# Mutating a nanobody against a Flavobacterium META domain protein

The site on this META domain-containing protein from Flavobacterium posed a mixed chemical problem. Lysines and arginines lay among small polar residues and exposed hydrophobic groups, so a binder had to accommodate charge while covering nonpolar surface. The binder was a 119-residue nanobody.

Target sequence: MKRLAFFILIITFLISCSGTKEMSKAILTETTWQLKSLNGDAELSGFSKKIPHINFTEDDRVSGNTGCNSFNGAYSNSTNKGTIVFSRMVSTKMYCDGVPESEFLGALNQVNTIKKSKDELIFLDNDKTIMVFVPKE

Starting nanobody: QVQLQESGGGLVQAGGSLRLSCAASGSNISDYHVGWYRQAPGKLRELVAAIEDDGDTYYADSVKGRFTISRDNAKNTVYLQMNSLKAEDTAVYYCNAQRLVEDDLYEYWGQGTQVTVSS

Folding the sequences together gives this model.
Amino acid sequence: MKRLAFFILIITFLISCSGTKEMSKAILTETTWQLKSLNGDAELSGFSKKIPHINFTEDDRVSGNTGCNSFNGAYSNSTNKGTIVFSRMVSTKMYCDGVPESEFLGALNQVNTIKKSKDELIFLDNDKTIMVFVPKE
Amino acid sequence: QVQLQESGGGLVQAGGSLRLSCAASGSNISDYHVGWYRQAPGKLRELVAAIEDDGDTYYADSVKGRFTISRDNAKNTVYLQMNSLKAEDTAVYYCNAQRLVEDDLYEYWGQGTQVTVSS
């Protein structure tokens, strides 16, 4: 009697881990995300011509604009840990005077954690907020 | 392999207009970010205007309001309409096309076309 109940509990733990990733990826892919703040700067100094944005796909790809150049890359996320890692980032090589593209791309490279708060997608380096995004209108 | 052919350069009086063309072959130009660059003797090459694959445009401050970039997908051609030309617009103008495919950047340059603005 007691040994059979213990085996059932083990099986249910294994099933629970699979279900949470789909909800997190659905949130990422539901809209294009527009940058609201970068490294604590909500005025987005240097992005006056074009506000950066990022788009996620279900096949683990990202694309968007740095404020000047388009970029592609990959992402990997874990819903149960709230982690995200960006990799294989490549961009077009146009020059836009005064646009801080390397700060934007460098920030994506620093991010390891994500949170969702109502309309905001928050990217962090551990507990430090690095980037905040909102749905692009 | 994409090939880019610029045309429309020449000599023009200050205040005049020119239209540059960048005709593409070997691929659809609508899949590319297309930029017009210029280089005057002794100066670095600079981006003048660009049109993204989604149609968004960029202009350098020095040409904003005077130059217009546009695309004709049926002719597979990108244009630079240059109005109110000034002596400082004198340069060789180059067409550039860039495309991201997964993890790779593909980039192509045209041969250049000379624009000379006389007073």

Residues were numbered sequentially along each chain, without an antibody scheme. All structures and effects came from comparing computed models, and none was measured. Each variant was made from the best design so far, called the parent, and mutations always refer to the nanobody.

## Q98L + E107N

In CDR3, Q98 packed against target T92 and hydrogen-bonded to the backbone of target K93, while E107 had no steady contact. Q98L + E107N likely disfavored complex formation strongly. No reliable pose emerged, perhaps because leucine's side chain cannot form that hydrogen bond.

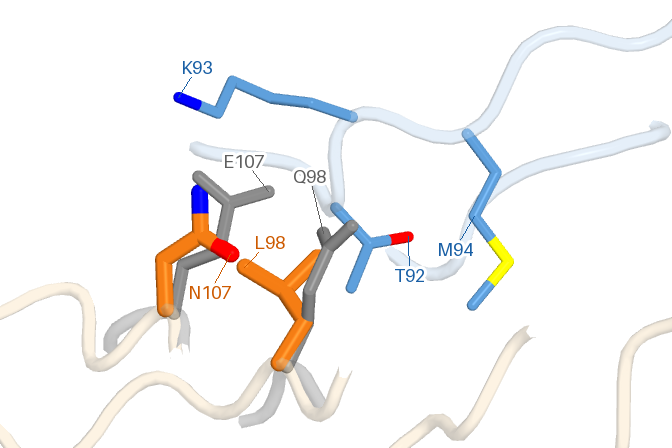
Q98L + E107N laid onto the parent's pose near target T92, K93 and M94, with old side chains gray, new ones orange and target residues blue. These views use one predicted model apiece and draw its polar contacts as dashes; the text goes by what most predictions agree on, which may be fewer bonds.

## Y58R + L100E

Y58 in CDR2 lay against target K49 and C96, and L100 in CDR3 covered target S70–N72 and V90–T92. In this variant, the binder's predicted hold was weaker. R58 kept only C96, and E100 hydrogen-bonded to S70 but left S91 and T92. Placing charge in two packed positions probably cost more than the bond returned.

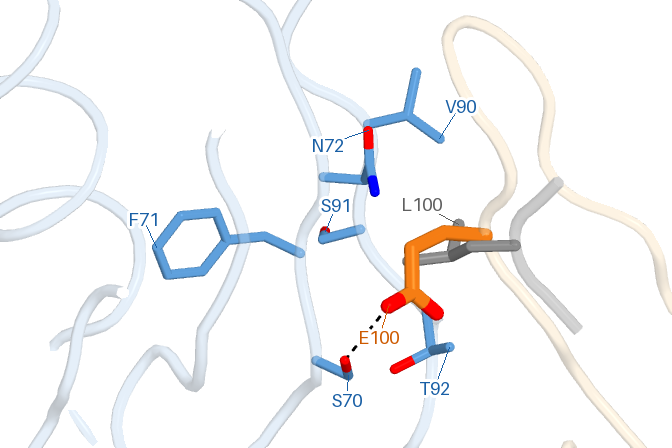
L100E beside target S70–N72 and V90–T92.

## V34P + Y59T + L100Q

V34 in CDR1 and Y59 in CDR2 had no steady contacts, whereas L100 bridged two target segments. The modelled interaction suffered badly. The complex had no dependable pose. Glutamine may have been too polar, or proline may have disturbed the nanobody's fold.

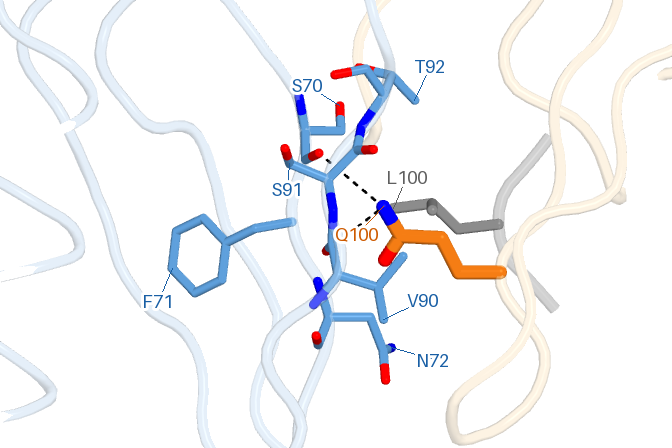
L100Q beside target S70–N72 and V90–T92.

## A50G + D103F

A50 in CDR2 touched target M94, and D103 in CDR3 formed salt bridges with target R61 and R88. The pair pushed predicted binding upward, and this variant became the parent.

G50 had no steady contact, but F103 packed on target R61, G73, A74 and R88. Binder L47 and Y58 reached target Y95, although binder D61 neared the like-charged target D97. An aromatic ring can lie against arginines and cover small neighbors, which may have outweighed the lost salt bridges.

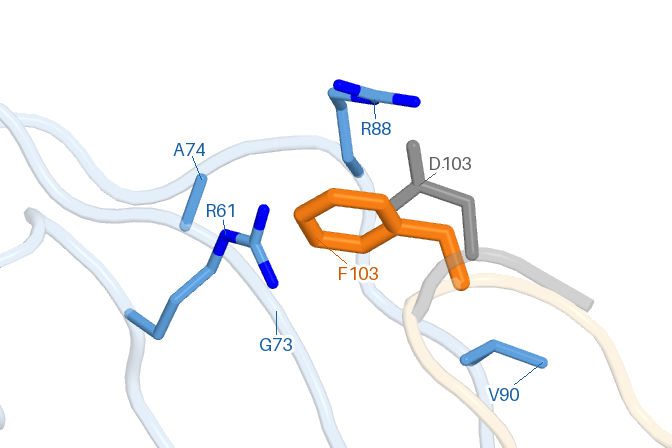
D103F among target R61, G73, A74, R88 and V90.

## E52D + E102N

E52 in CDR2 formed a salt bridge with target K50. E102 in CDR3 now formed one with target R61, and its backbone bonded to target N72. The binder bearing both mutations was predicted to engage more tightly than the parent, and replaced it.

D52 kept its salt bridge, while N102 hydrogen-bonded to R61 and retained the N72 bond. Binder H33 gained target N69, and Y58 moved from target Y95 to M94. Shorter side chains may have let the loops sit closer.

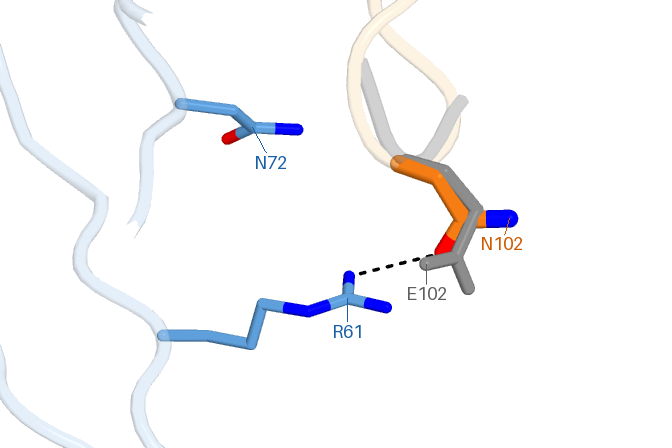
E102N beside target R61 and N72.

## H33N + Y58F + F103R

H33 in CDR1 touched target N69, S70 and T92. Y58 touched target K49, M94 and C96, and F103 lay against the arginine patch. Together, the mutations likely disfavored complex formation strongly.

N33 hydrogen-bonded to S70 and T92, and F58 traded M94 for target K50 and C68. R103 sat near target R88, suggesting repulsion, while binder L100 lost T92 and N102 lost its backbone bond.

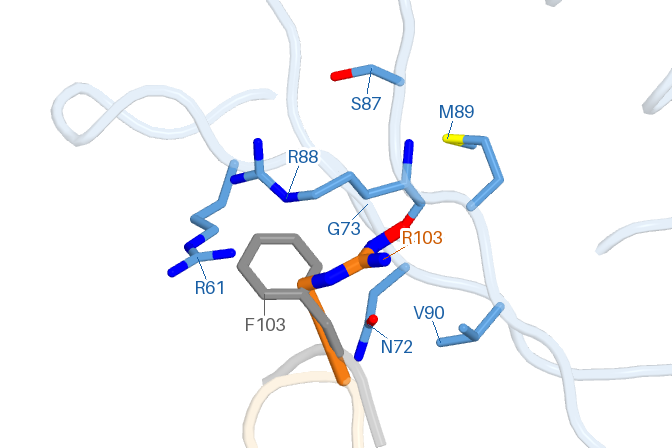
F103R near target R61, N72, G73 and S87–V90.

## H33T + Q98Y + F103E

H33 hydrogen-bonded to target S70, Q98 bonded to the target K93 backbone, and F103 covered target G73, A74 and both arginines. The variant's computed hold was far weaker. No convincing pose formed, so the cause stayed unclear, but an acid facing the arginines was not enough to offset the other changes.

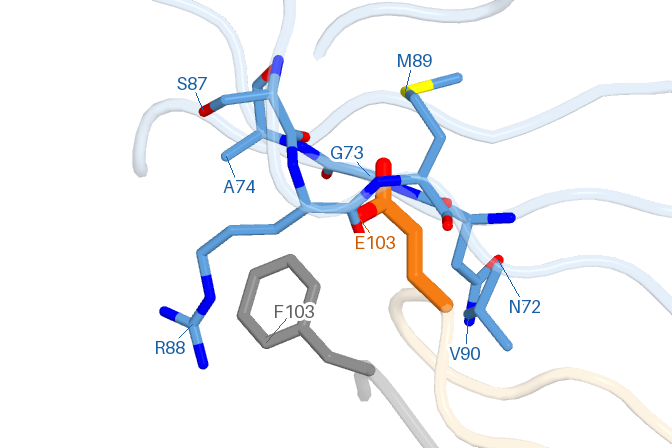
F103E laid onto the parent's pose near target N72–A74 and S87–V90.

## G50V + Q98N

G50 grazed target M94, while Q98 packed on target T92 and K93. The predicted interaction suffered greatly.

V50 packed on M94, and N98 kept the K93 backbone bond but lost its packing. Binder H33 shifted from target N69 and S70 toward T92 and M94, and L100 lost S70. Extra bulk at 50 or shorter reach at 98 may have displaced the loops.

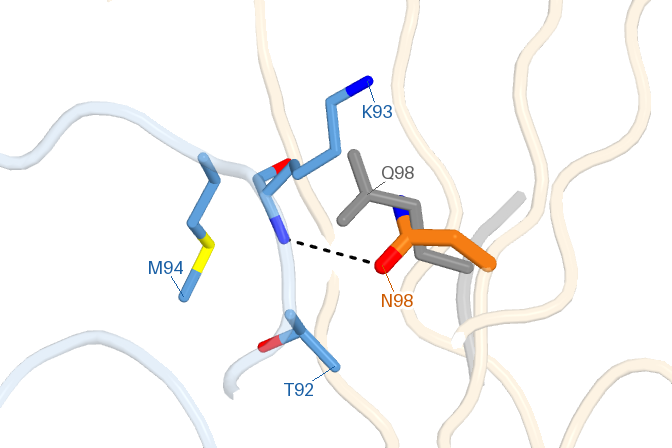
Q98N beside target T92, K93 and M94.

## D52S + T57V

In CDR2, D52 paired with target K50, and the T57 backbone bonded to target K49. These mutations pushed modelled binding sharply downward. Neither new residue held a steady contact, and binder H33 and Y58 each lost one. Without the acid, CDR2 was probably less well anchored to the lysine loop.

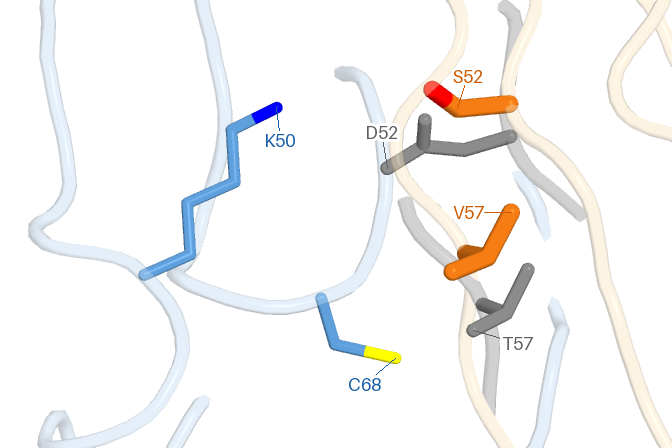
D52S + T57V near target K50 and C68.

## D53E + Y58W + D104N

D53 in CDR2 only brushed target S70, as D104 in CDR3 did target V90. Y58 packed on target K49, M94 and C96. The binder bearing all three was expected to engage more tightly, and became the parent.

W58 kept tyrosine's partners and added target K50, G67, C68 and V99. E53 hydrogen-bonded to S70, while binder H33 switched its bond from S70 to the C68 backbone. N104 remained peripheral. The broader ring and longer acid were both plausible contributors.

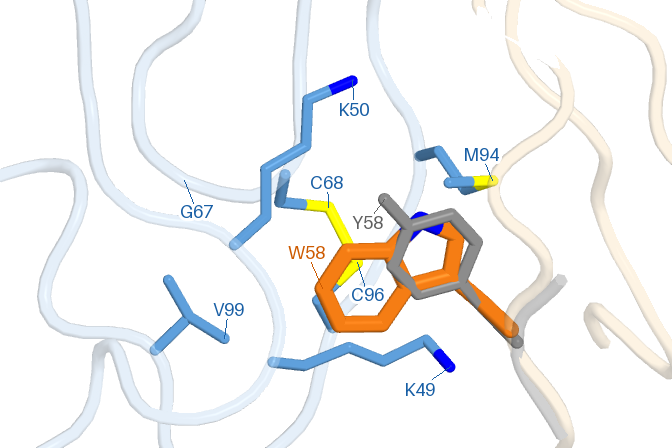
Y58W among target K49, K50, G67, C68, M94, C96 and V99.

## D52I + L105P

D52 held the salt bridge to target K50, and L105 in CDR3 packed on target T92 and K93. D52I + L105P likely disfavored complex formation by a wide margin.

I52 touched K50 without compensating its charge, and P105 only skimmed target S91. Binder T57 and H33 lost their bonds to target K49 and C68. Both loops seemed to have loosened.

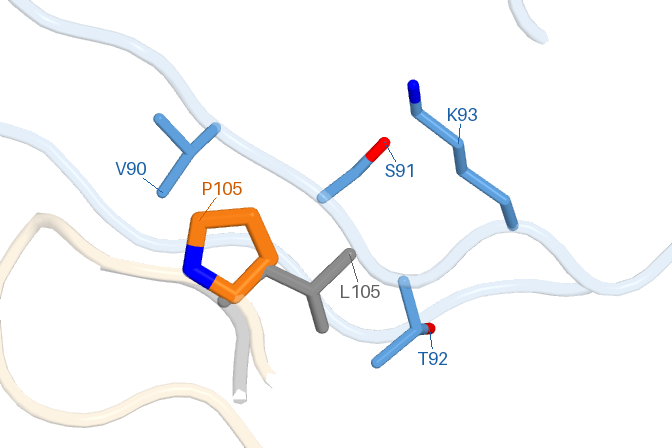
L105P beside target V90–K93.

## D52E + Q98S + L100F

D52 paired with target K50, Q98 bonded to the target K93 backbone, and L100 spanned target S70–N72 and V90–T92. Here the predicted hold was much weaker, with no trustworthy pose. Glutamate at 52 had reached K50 in earlier parents, so a short serine or an oversized phenylalanine was the likelier cause.

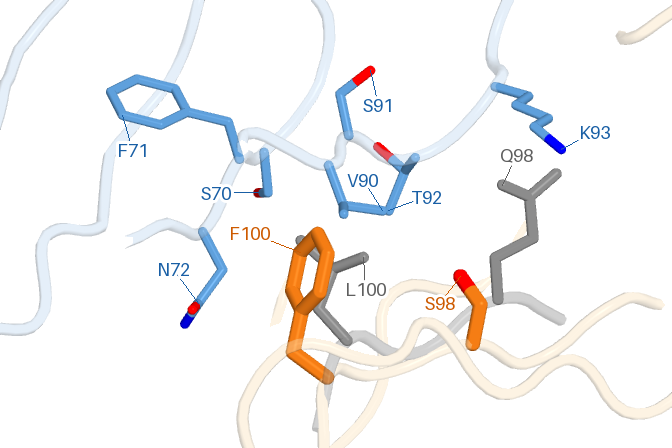
L100F + Q98S near target S70–N72 and V90–K93.

## F103I + N104S

F103 covered target R61, G73, A74 and R88, while N104 scarcely met target V90. The computed interaction suffered. I103 retained only R88, and S104 stayed marginal. A branched aliphatic side chain apparently could not replace the flat ring.

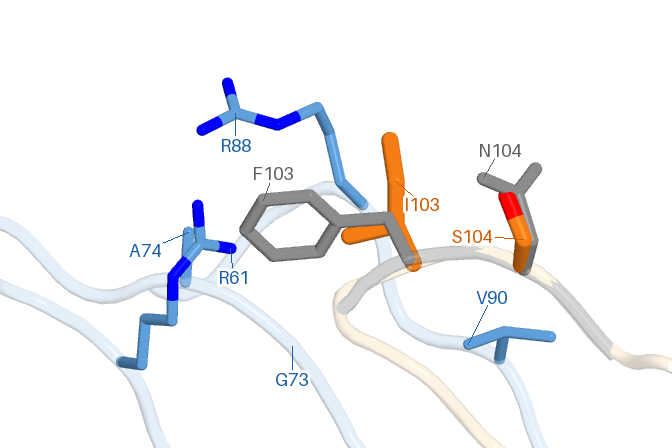
F103I + N104S near target R61, G73, A74, R88 and V90.

## D52K + W58M

D52 paired with target K50, and W58 spread from the target's lysine loop to C96 and V99. The pair drove predicted binding steeply downward.

K52 bonded to the target C68 backbone, and M58 merely grazed target Y95. Binder H33 and E53 lost their hydrogen bonds. Charge reversal beside K50 and loss of the ring probably both hurt.

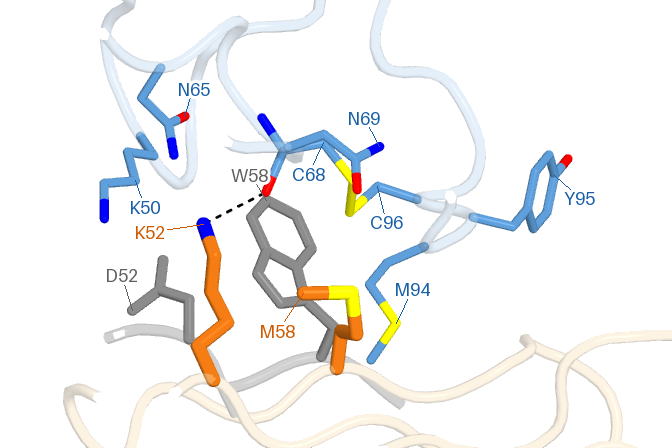
W58M + D52K near target K50, N65, C68, N69 and M94–C96.

## D52P + F103W

D52 formed its salt bridge to target K50, and F103 reached both target R61 and R88. The binder bearing these mutations was modelled to engage far less tightly than the parent.

P52 hardly touched K50, and binder H33, T57 and W58 each lost a contact. W103 missed R61 but kept the rest of the patch. Proline may have distorted CDR2, so tryptophan's own effect remained uncertain.

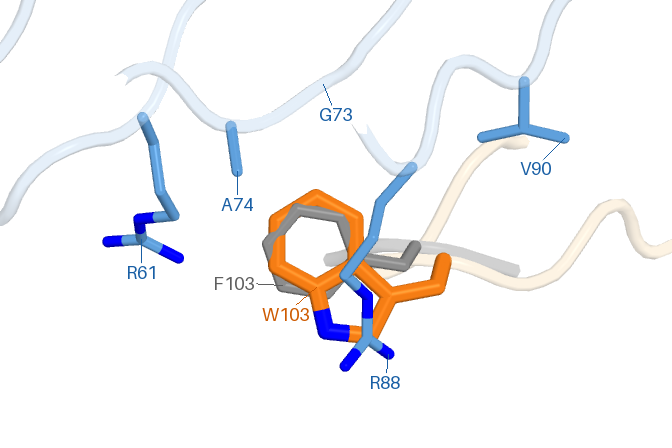
F103W among target R61, G73, A74, R88 and V90.

## G50P + F103K

G50 lightly touched target M94, and F103 packed against the arginine patch. G50P + F103K likely disfavored complex formation heavily.

K103 lost the packing and sat near the like-charged target R88. P50 brushed target M94 and C96, while binder T57 and W58 let go of the lysine loop. Repulsion and a constrained backbone were both plausible causes.

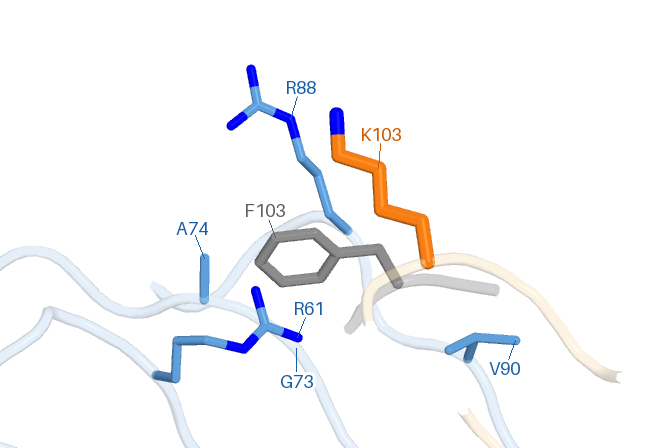
F103K among target R61, G73, A74, R88 and V90.

## The resulting design and the target's preferences

The best design carried A50G + E52D + D53E + Y58W + E102N + D103F + D104N. Its predicted binding was far better than that of the starting nanobody, and its interface was modelled with confidence.

Final nanobody: QVQLQESGGGLVQAGGSLRLSCAASGSNISDYHVGWYRQAPGKLRELVAGIDEDGDTWYADSVKGRFTISRDNAKNTVYLQMNSLKAEDTAVYYCNAQRLVNFNLYEYWGQGTQVTVSS

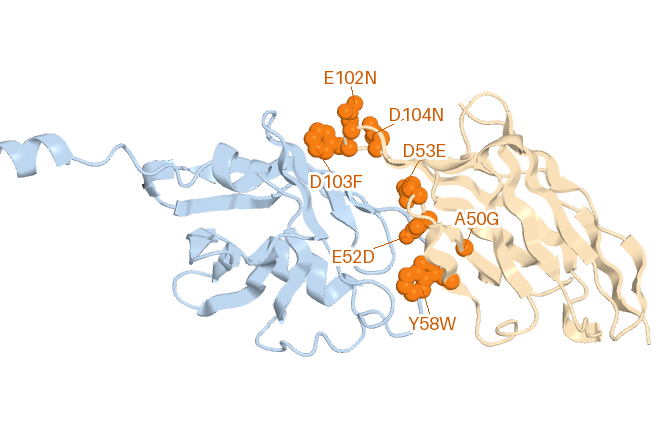
The final complex, with the target pale blue, the binder pale orange and side chains that differ from the start as orange spheres.

No mutation was tested alone, so these preferences remained inferences. In CDR2, the predictions favored acids around target K50, with D52 supported by D54 and D56. They also favored glycine at 50, E53 reaching target S70, and tryptophan at 58 covering the surface between target K49 and V99. In CDR1, H33 linked target C68 and N69 with T92 and M94.

In CDR3, the predictions favored glutamine at 98 for the target K93 backbone, and leucines at 100 and 105 against the V90–K93 stretch. Target R61 and R88 were best met by a neutral hydrogen-bonding N102 and a flat F103.

The models argued against positive charge at 52 or 103, removing the acid at 52, losing the ring at 58, replacing Q98 or L100, and introducing proline at the positions tried.